# Designing a helical minibinder against a CopG family protein

This site poses a problem of mixed chemistry. The target's helices present leucine, valine, alanine and tryptophan side chains interspersed with charged and polar ones, so a binder has to cover nonpolar surface while leaving the neighboring charges either paired or in water.

The target is a ribbon-helix-helix protein of the CopG family, from Gammaproteobacteria: MTEKAKTRGAPKKPLDQKRIERLGVVQLTQKQLADYLAAAELEGKTKSDWVRDVLDAQAALTLSKKAAES

The starting design is an 88-residue minibinder: GDDDDDVEEIIDSALAIVVQAAPEIFEEVVEKGKPEKVAAVRDLLADGLDKIIDEIEEKAKNGEEVDEDDAEEKVQDLINKAKDKANS

Computed backbone of the complex, before any changes:
Amino acid sequence: MTEKAKTRGAPKKPLDQKRIERLGVVQLTQKQLADYLAAAELEGKTKSDWVRDVLDAQAALTLSKKAAES
Amino acid sequence: GDDDDDVEEIIDSALAIVVQAAPEIFEEVVEKGKPEKVAAVRDLLADGLDKIIDEIEEKAKNGEEVDEDDAEEKVQDLINKAKDKANS
């Protein structure tokens, strides 16, 4: 007897993935966002701090890609 | 309560929309040969989103209804302003 039959046949839809699809982009689900925000909270960051850090990182990555391509 | 969860979900959705849109906007700024504008565009996105979150939290604090469609519209308007700044 094995333990693999808890709710194995019952699919569970991702929470609120439809809202992200309204942009026609599926890069960040609500689950992934929740995980990122939970990690930020463990570091003592607010949601506003996390957004600023992410935007800074994305801007730096874009600038770095441009420099490397030149 | 469940009402508090709805507000957090709306805020998290606004964060996700901006975070997903930002790389495309930054690439547009850099491709137009004005990489120094990236910081100004980043500041516009960060400050605008912070304001949207503050408005949502203020409404929730005052017991006012927070409309998800209204919040999404404000986020889309912020993205459009950032794209306009990238082209100016």

All structures and outcomes here reflect how a computational model sees the interface, and none comes from an experiment.

At the start, binder helix 1 runs from target K47 past W50 and V54 to T62, while helix 2 lies along target L63, L55 and R52. Each candidate adds mutations to the template, meaning the best design so far.

## Where binder helices 1 and 2 meet the target

Candidate 1 combines A16I with L49A and is expected to be a much stronger binder than the starting design. In helix 1, A16 only grazes target L33, whereas I16 rests against target Q30, L33 and A34. In helix 2, shortening L49 gives up most of its contact with target V51. The binder shifts, bringing its L45 onto target L55. Better nonpolar coverage by isoleucine is a plausible cause, although the smaller residue at 49 may also help the binder settle. Both mutations enter the template.

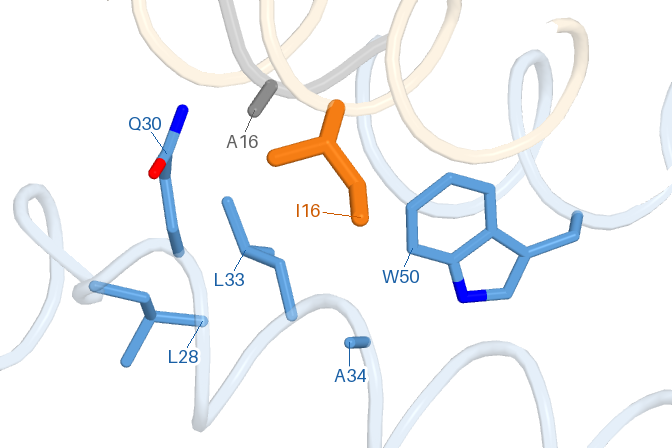
A16I near target L28, Q30, L33, A34 and W50, with the old side chain gray, the new one orange and target residues blue. The close-ups each come from a single predicted structure, whose polar contacts are dashed; some don't hold up in repeat predictions, and the text doesn't count them.

Candidate 2, E8S with R42K, is predicted to be neutral. Serine in helix 1 trades a salt bridge to target K47 for a hydrogen bond and removes a negative charge near target E41. Lysine in helix 2 keeps the salt bridge to target D56 and reaches target A59, while binder D50 loses its bridge to target R52. Gains and losses may cancel, and the template stands.

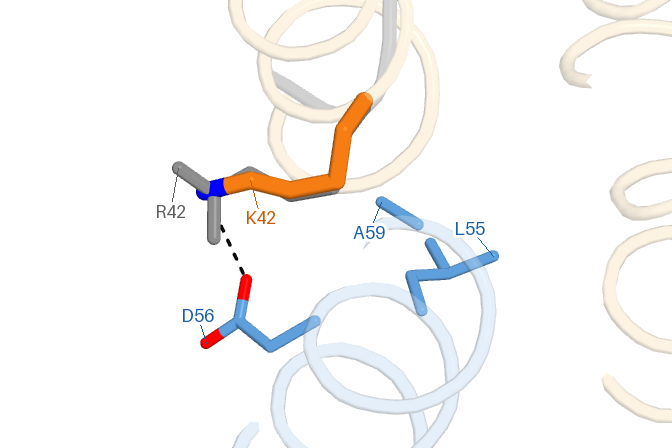
R42K beside target L55, D56 and A59.

## Around target L63, Q27 and R52

In candidate 3, P35E and V75A together are expected to enhance affinity. Near the start of helix 2, glutamate lies against target L63, which proline only brushed, and binder V19 gains contact with target V51. Position 75, in helix 3, has no lasting target contact in either form. The longer, more flexible glutamate may suit this edge, but its contribution cannot be separated from that of V75A. Both are carried forward.

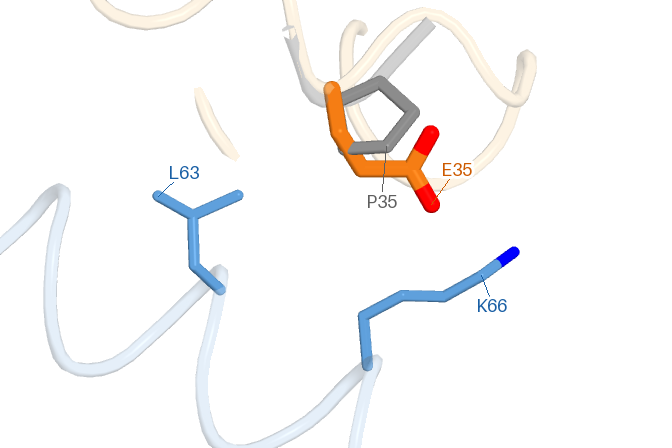
P35E with target L63 and K66.

Candidate 4 carries D2P and E24N and is predicted to bind more tightly. Position 2, in the binder's N-terminal loop, makes no steady contact before or after, and N24 in helix 1 gains only a faint touch on target Q27. Both mutations remove negative charge from an acidic binder, but the contacts do not explain the gain. This candidate becomes the template.

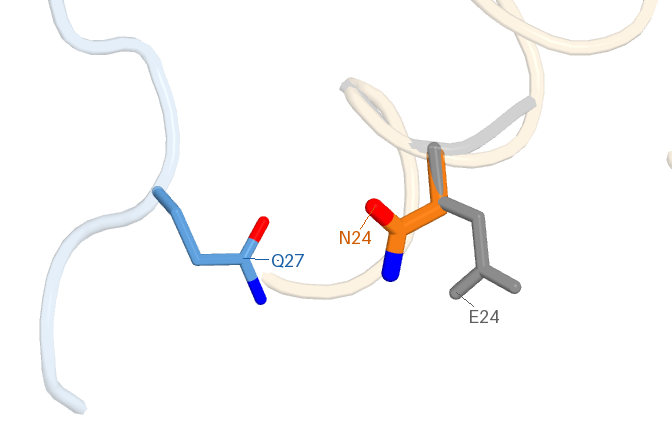
E24N next to target Q27.

Candidate 5 pairs V38I with N62K, both in helix 2, and leaves the expected affinity about the same. V38 touches target A59 and L63, while the larger isoleucine keeps only L63. Binder position 62 stays off the interface. The extra methyl group appears to buy nothing, and neither mutation is kept.

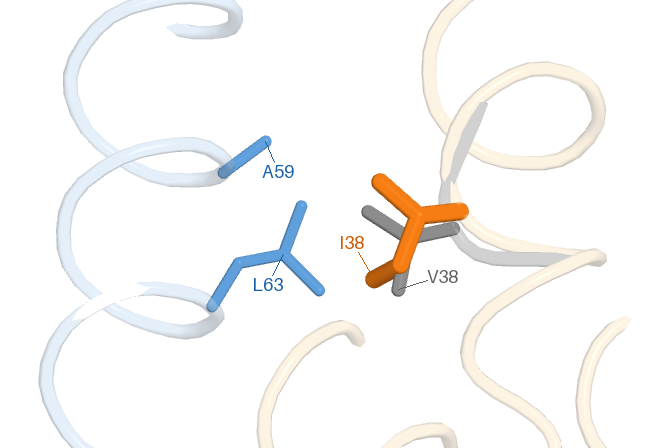
V38I beside target A59 and L63.

D47N and K59A, the helix 2 mutations of candidate 6, are predicted to be neutral. Asparagine replaces the salt bridge to target R52 with a hydrogen bond, and binder position 59 has no steady partner either way. A neutral polar group may suffice because binder D50 also offers R52 a negative charge. The template is unchanged.

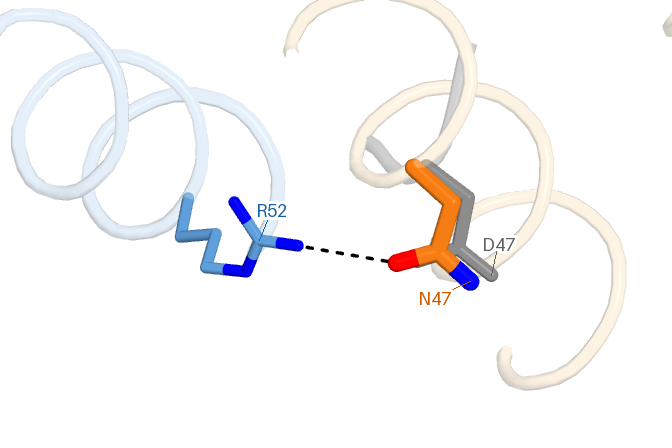
D47N with target R52.

Candidate 7 brings V38I and D47N together and is expected to bind about as well as the template. Again I38 loses target A59 and N47 hydrogen-bonds to target R52, while binder Q20 picks up target Q27. Similar outcomes in different pairings suggest that each mutation is tolerated. Neither is adopted.

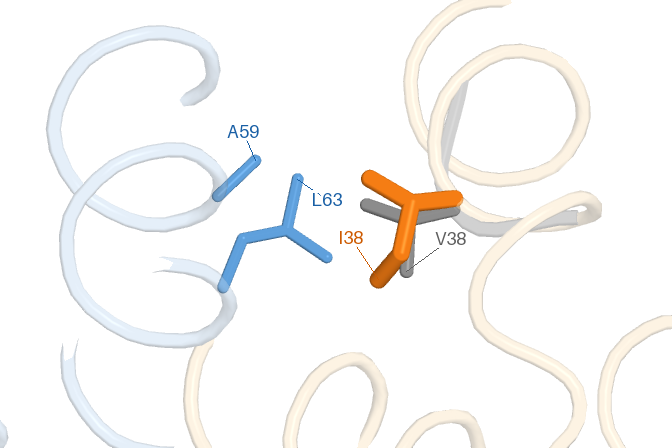
V38I in candidate 7, with target A59 and L63.

## Helix 1 beside target Q30 and K47

For candidate 8, I17H with E55D, the predicted affinity hardly moves. Histidine loses the glancing contact of I17 with target Q30, and binder position 55, in helix 2, does not engage the target with either acid. Both positions seem peripheral, and the template stays.

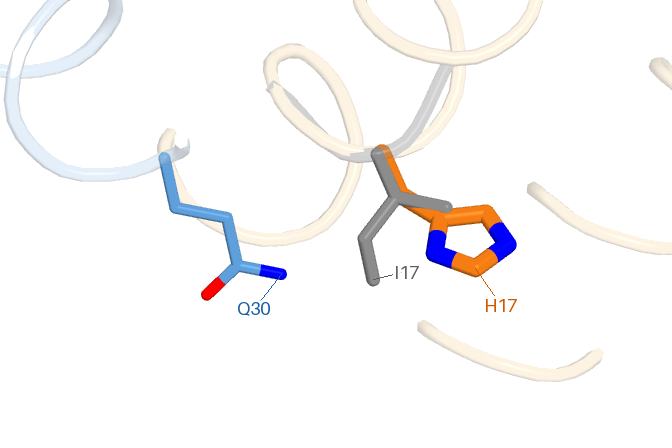
I17H near target Q30.

Candidate 9 introduces D12M and N24I and is predicted to bind more weakly. Methionine keeps contact with target L37, adds target A34 and removes the like-charge pairing with target E41, but it cannot form aspartate's salt bridge to target K47. I24 loses the faint touch on target Q27. Elsewhere, binder V19 parts from target V51, and binder F26 from target L55. Depriving K47 of a polar partner may outweigh the new packing, though N24I could share the blame. The pair is dropped.

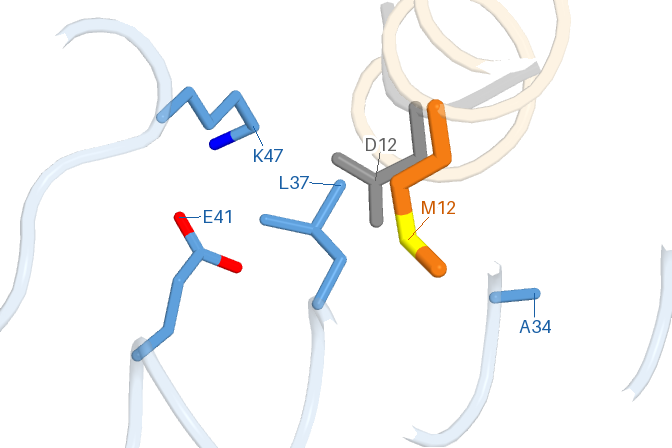
D12M among target A34, L37, E41 and K47.

Candidate 10, E8S plus E27Q, is computed to be neither favorable nor unfavorable. S8 again hydrogen-bonds to target K47. Farther along helix 1, glutamine gives up the salt bridge to target K65 and only skims target T62. Neither of these outlying salt bridges looks essential, perhaps because water screens exposed charges. The template keeps both glutamates.

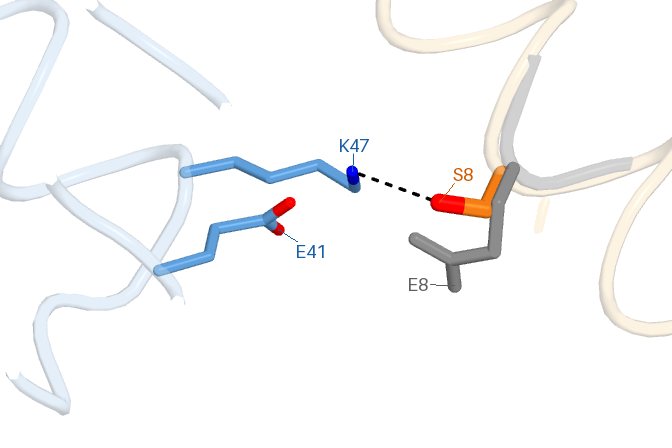
E8S with target E41 and K47.

With D12N and I53T, candidate 11 is expected to match the template in affinity. N12 still lies against target L37 and hydrogen-bonds to target K47, while threonine in helix 2 loses the contact that I53 makes with that lysine. Set beside D12M, this suggests that a polar link from position 12 matters more than its charge. Neither mutation is carried forward.

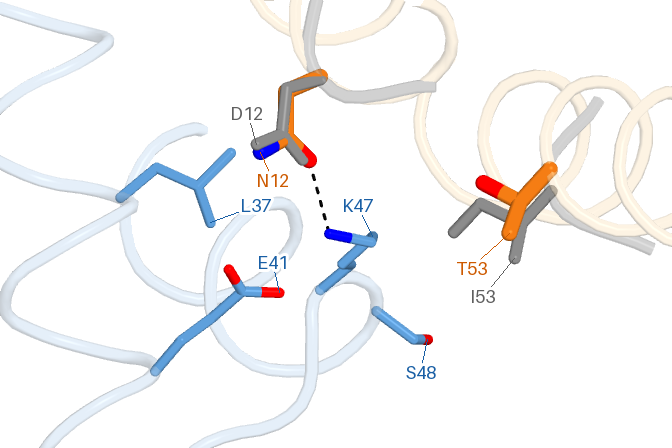
D12N and I53T with target L37, E41, K47 and S48.

## The nonpolar face and its borders

Candidate 12, L15R with N24K, is predicted to be strongly deleterious. In the template, L15 of helix 1 sits against target K47 and V51, and N24 just reaches target Q27. The variant cannot be placed reliably, so its contacts are unknown. Arginine would put a bulky positive group on nonpolar surface beside a lysine, which makes L15R the likelier cause, although N24K is not tested alone. The template is retained.

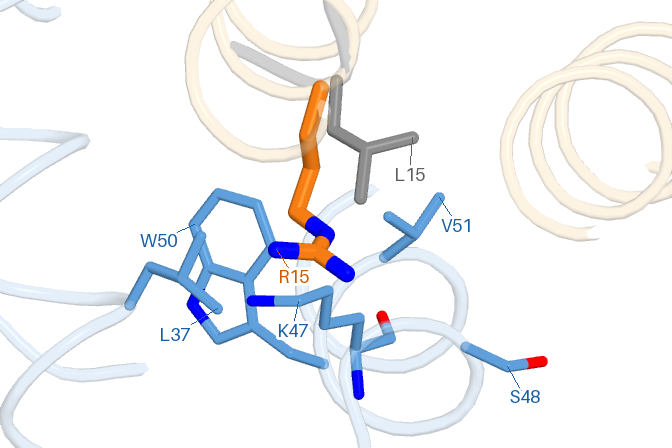
L15R laid onto the template's pose, with target L37, K47, S48, W50 and V51.

Candidate 13 makes E35R and A46E in helix 2 and is expected to be a much weaker binder. The template's E35 touches target L63 and K66; arginine keeps only L63 and brings positive charge toward the lysine's end of the site. E46 gains a salt bridge to target R52 and contact with target L55, but lies close to the acidic target D56. Binder I11 and I16 also lose contact with target K47 and Q30, respectively. Repulsion or crowding may outweigh the new bridge, and both mutations are discarded.

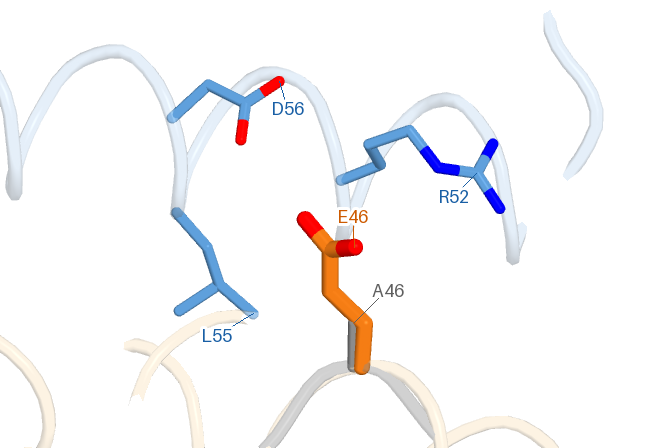
A46E with target R52, L55 and D56, the old binder laid onto the new pose.

Q20V and A49R, in candidate 14, are expected to reduce affinity sharply. Binder Q20 hydrogen-bonds to target Q30 and the backbone of target L28, which a valine side chain cannot do. Binder A49 faces target V51, where both leucine and alanine are accommodated but arginine would probably bury a charge. No dependable binding geometry emerges, so either mutation could be responsible. Neither is kept.

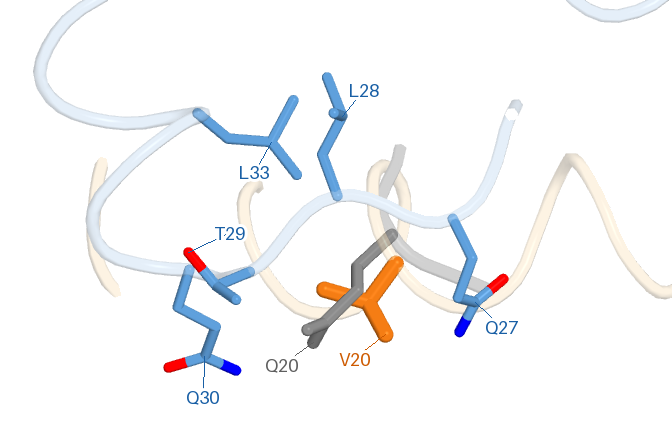
Q20V laid onto the template's pose, with target Q27, L28, T29, Q30 and L33.

Candidate 15 joins F26A to E27Q and is computed to be highly unfavorable. The ring of binder F26 spans target L55, Q58, A59 and T62, and binder E27 pairs with target K65. The variant's position on the target is uncertain. Since E27Q is tolerated in candidate 10, the loss most likely comes from alanine leaving that broad patch uncovered. The template remains.

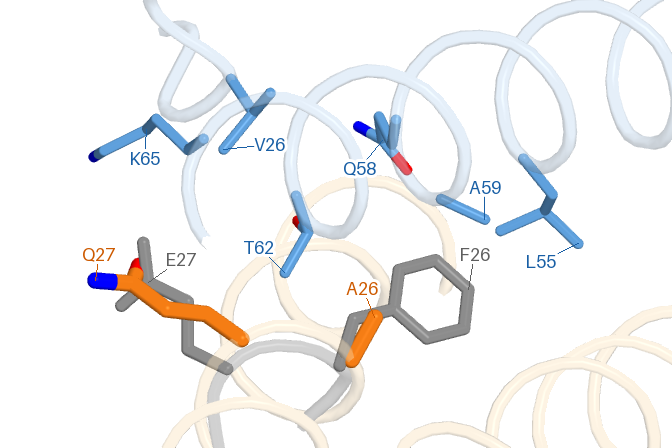
F26A and E27Q laid onto the template's pose, with target V26, L55, Q58, A59, T62 and K65.

Candidate 16, L15V with I17A, is predicted to be neutral. Valine keeps contact with target V51 but no longer reaches target K47, and alanine gives up a marginal touch on target Q30. Binder R42 also stops resting on target R52. Compared with L15R, this suggests that nonpolar character at position 15 matters more than exact size. The mutations are not adopted.

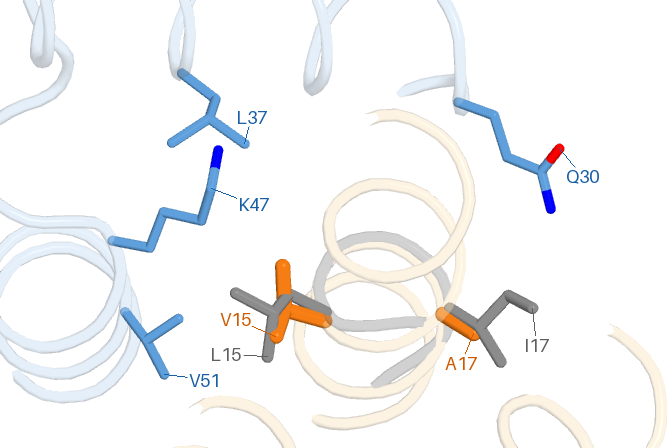
L15V and I17A with target Q30, L37, K47 and V51.

## The interface as a whole

The best design is candidate 4, which carries D2P, A16I, E24N, P35E, L49A and V75A. It is predicted to bind far more tightly than the starting design, and its interface is modelled with confidence.

Its sequence is: GPDDDDVEEIIDSALIIVVQAAPNIFEEVVEKGKEEKVAAVRDLLADGADKIIDEIEEKAKNGEEVDEDDAEEKAQDLINKAKDKANS

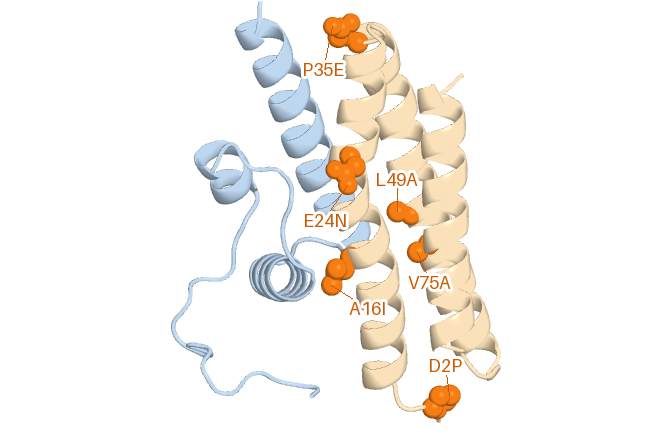
The final complex, with the target pale blue, the binder pale orange and side chains that differ from the start as orange spheres.

The predictions favor a nonpolar stripe along binder helix 1: leucine or valine at 15 against target V51, isoleucine at 16 against target L33 and A34, and a large ring at 26 beside target L55 and A59. Binder V19 and P23 complete the stripe but are never varied. Next to it, glutamine at 20 supplies hydrogen bonds to target L28 and Q30. On helix 2, the favored design has alanines at 46 and 49 and glutamate at 35, with valine or isoleucine acceptable at 38. Because mutations come in pairs, these individual preferences are inferences.

Around this core, the predictions favor polar partners for the target's charges without always requiring a salt bridge. Aspartate or asparagine serves at binder 12 and 47, facing target K47 and R52 respectively, and arginine or lysine serves at 42, facing target D56. Binder positions 8, 17 and 27 appear forgiving. The changes to avoid are those associated with weaker predicted binding: arginine at 15 or 49 against target V51, a small residue at 26, nonpolar replacements at 12 or 20, and arginine at 35 combined with an acid at 46 beside target D56.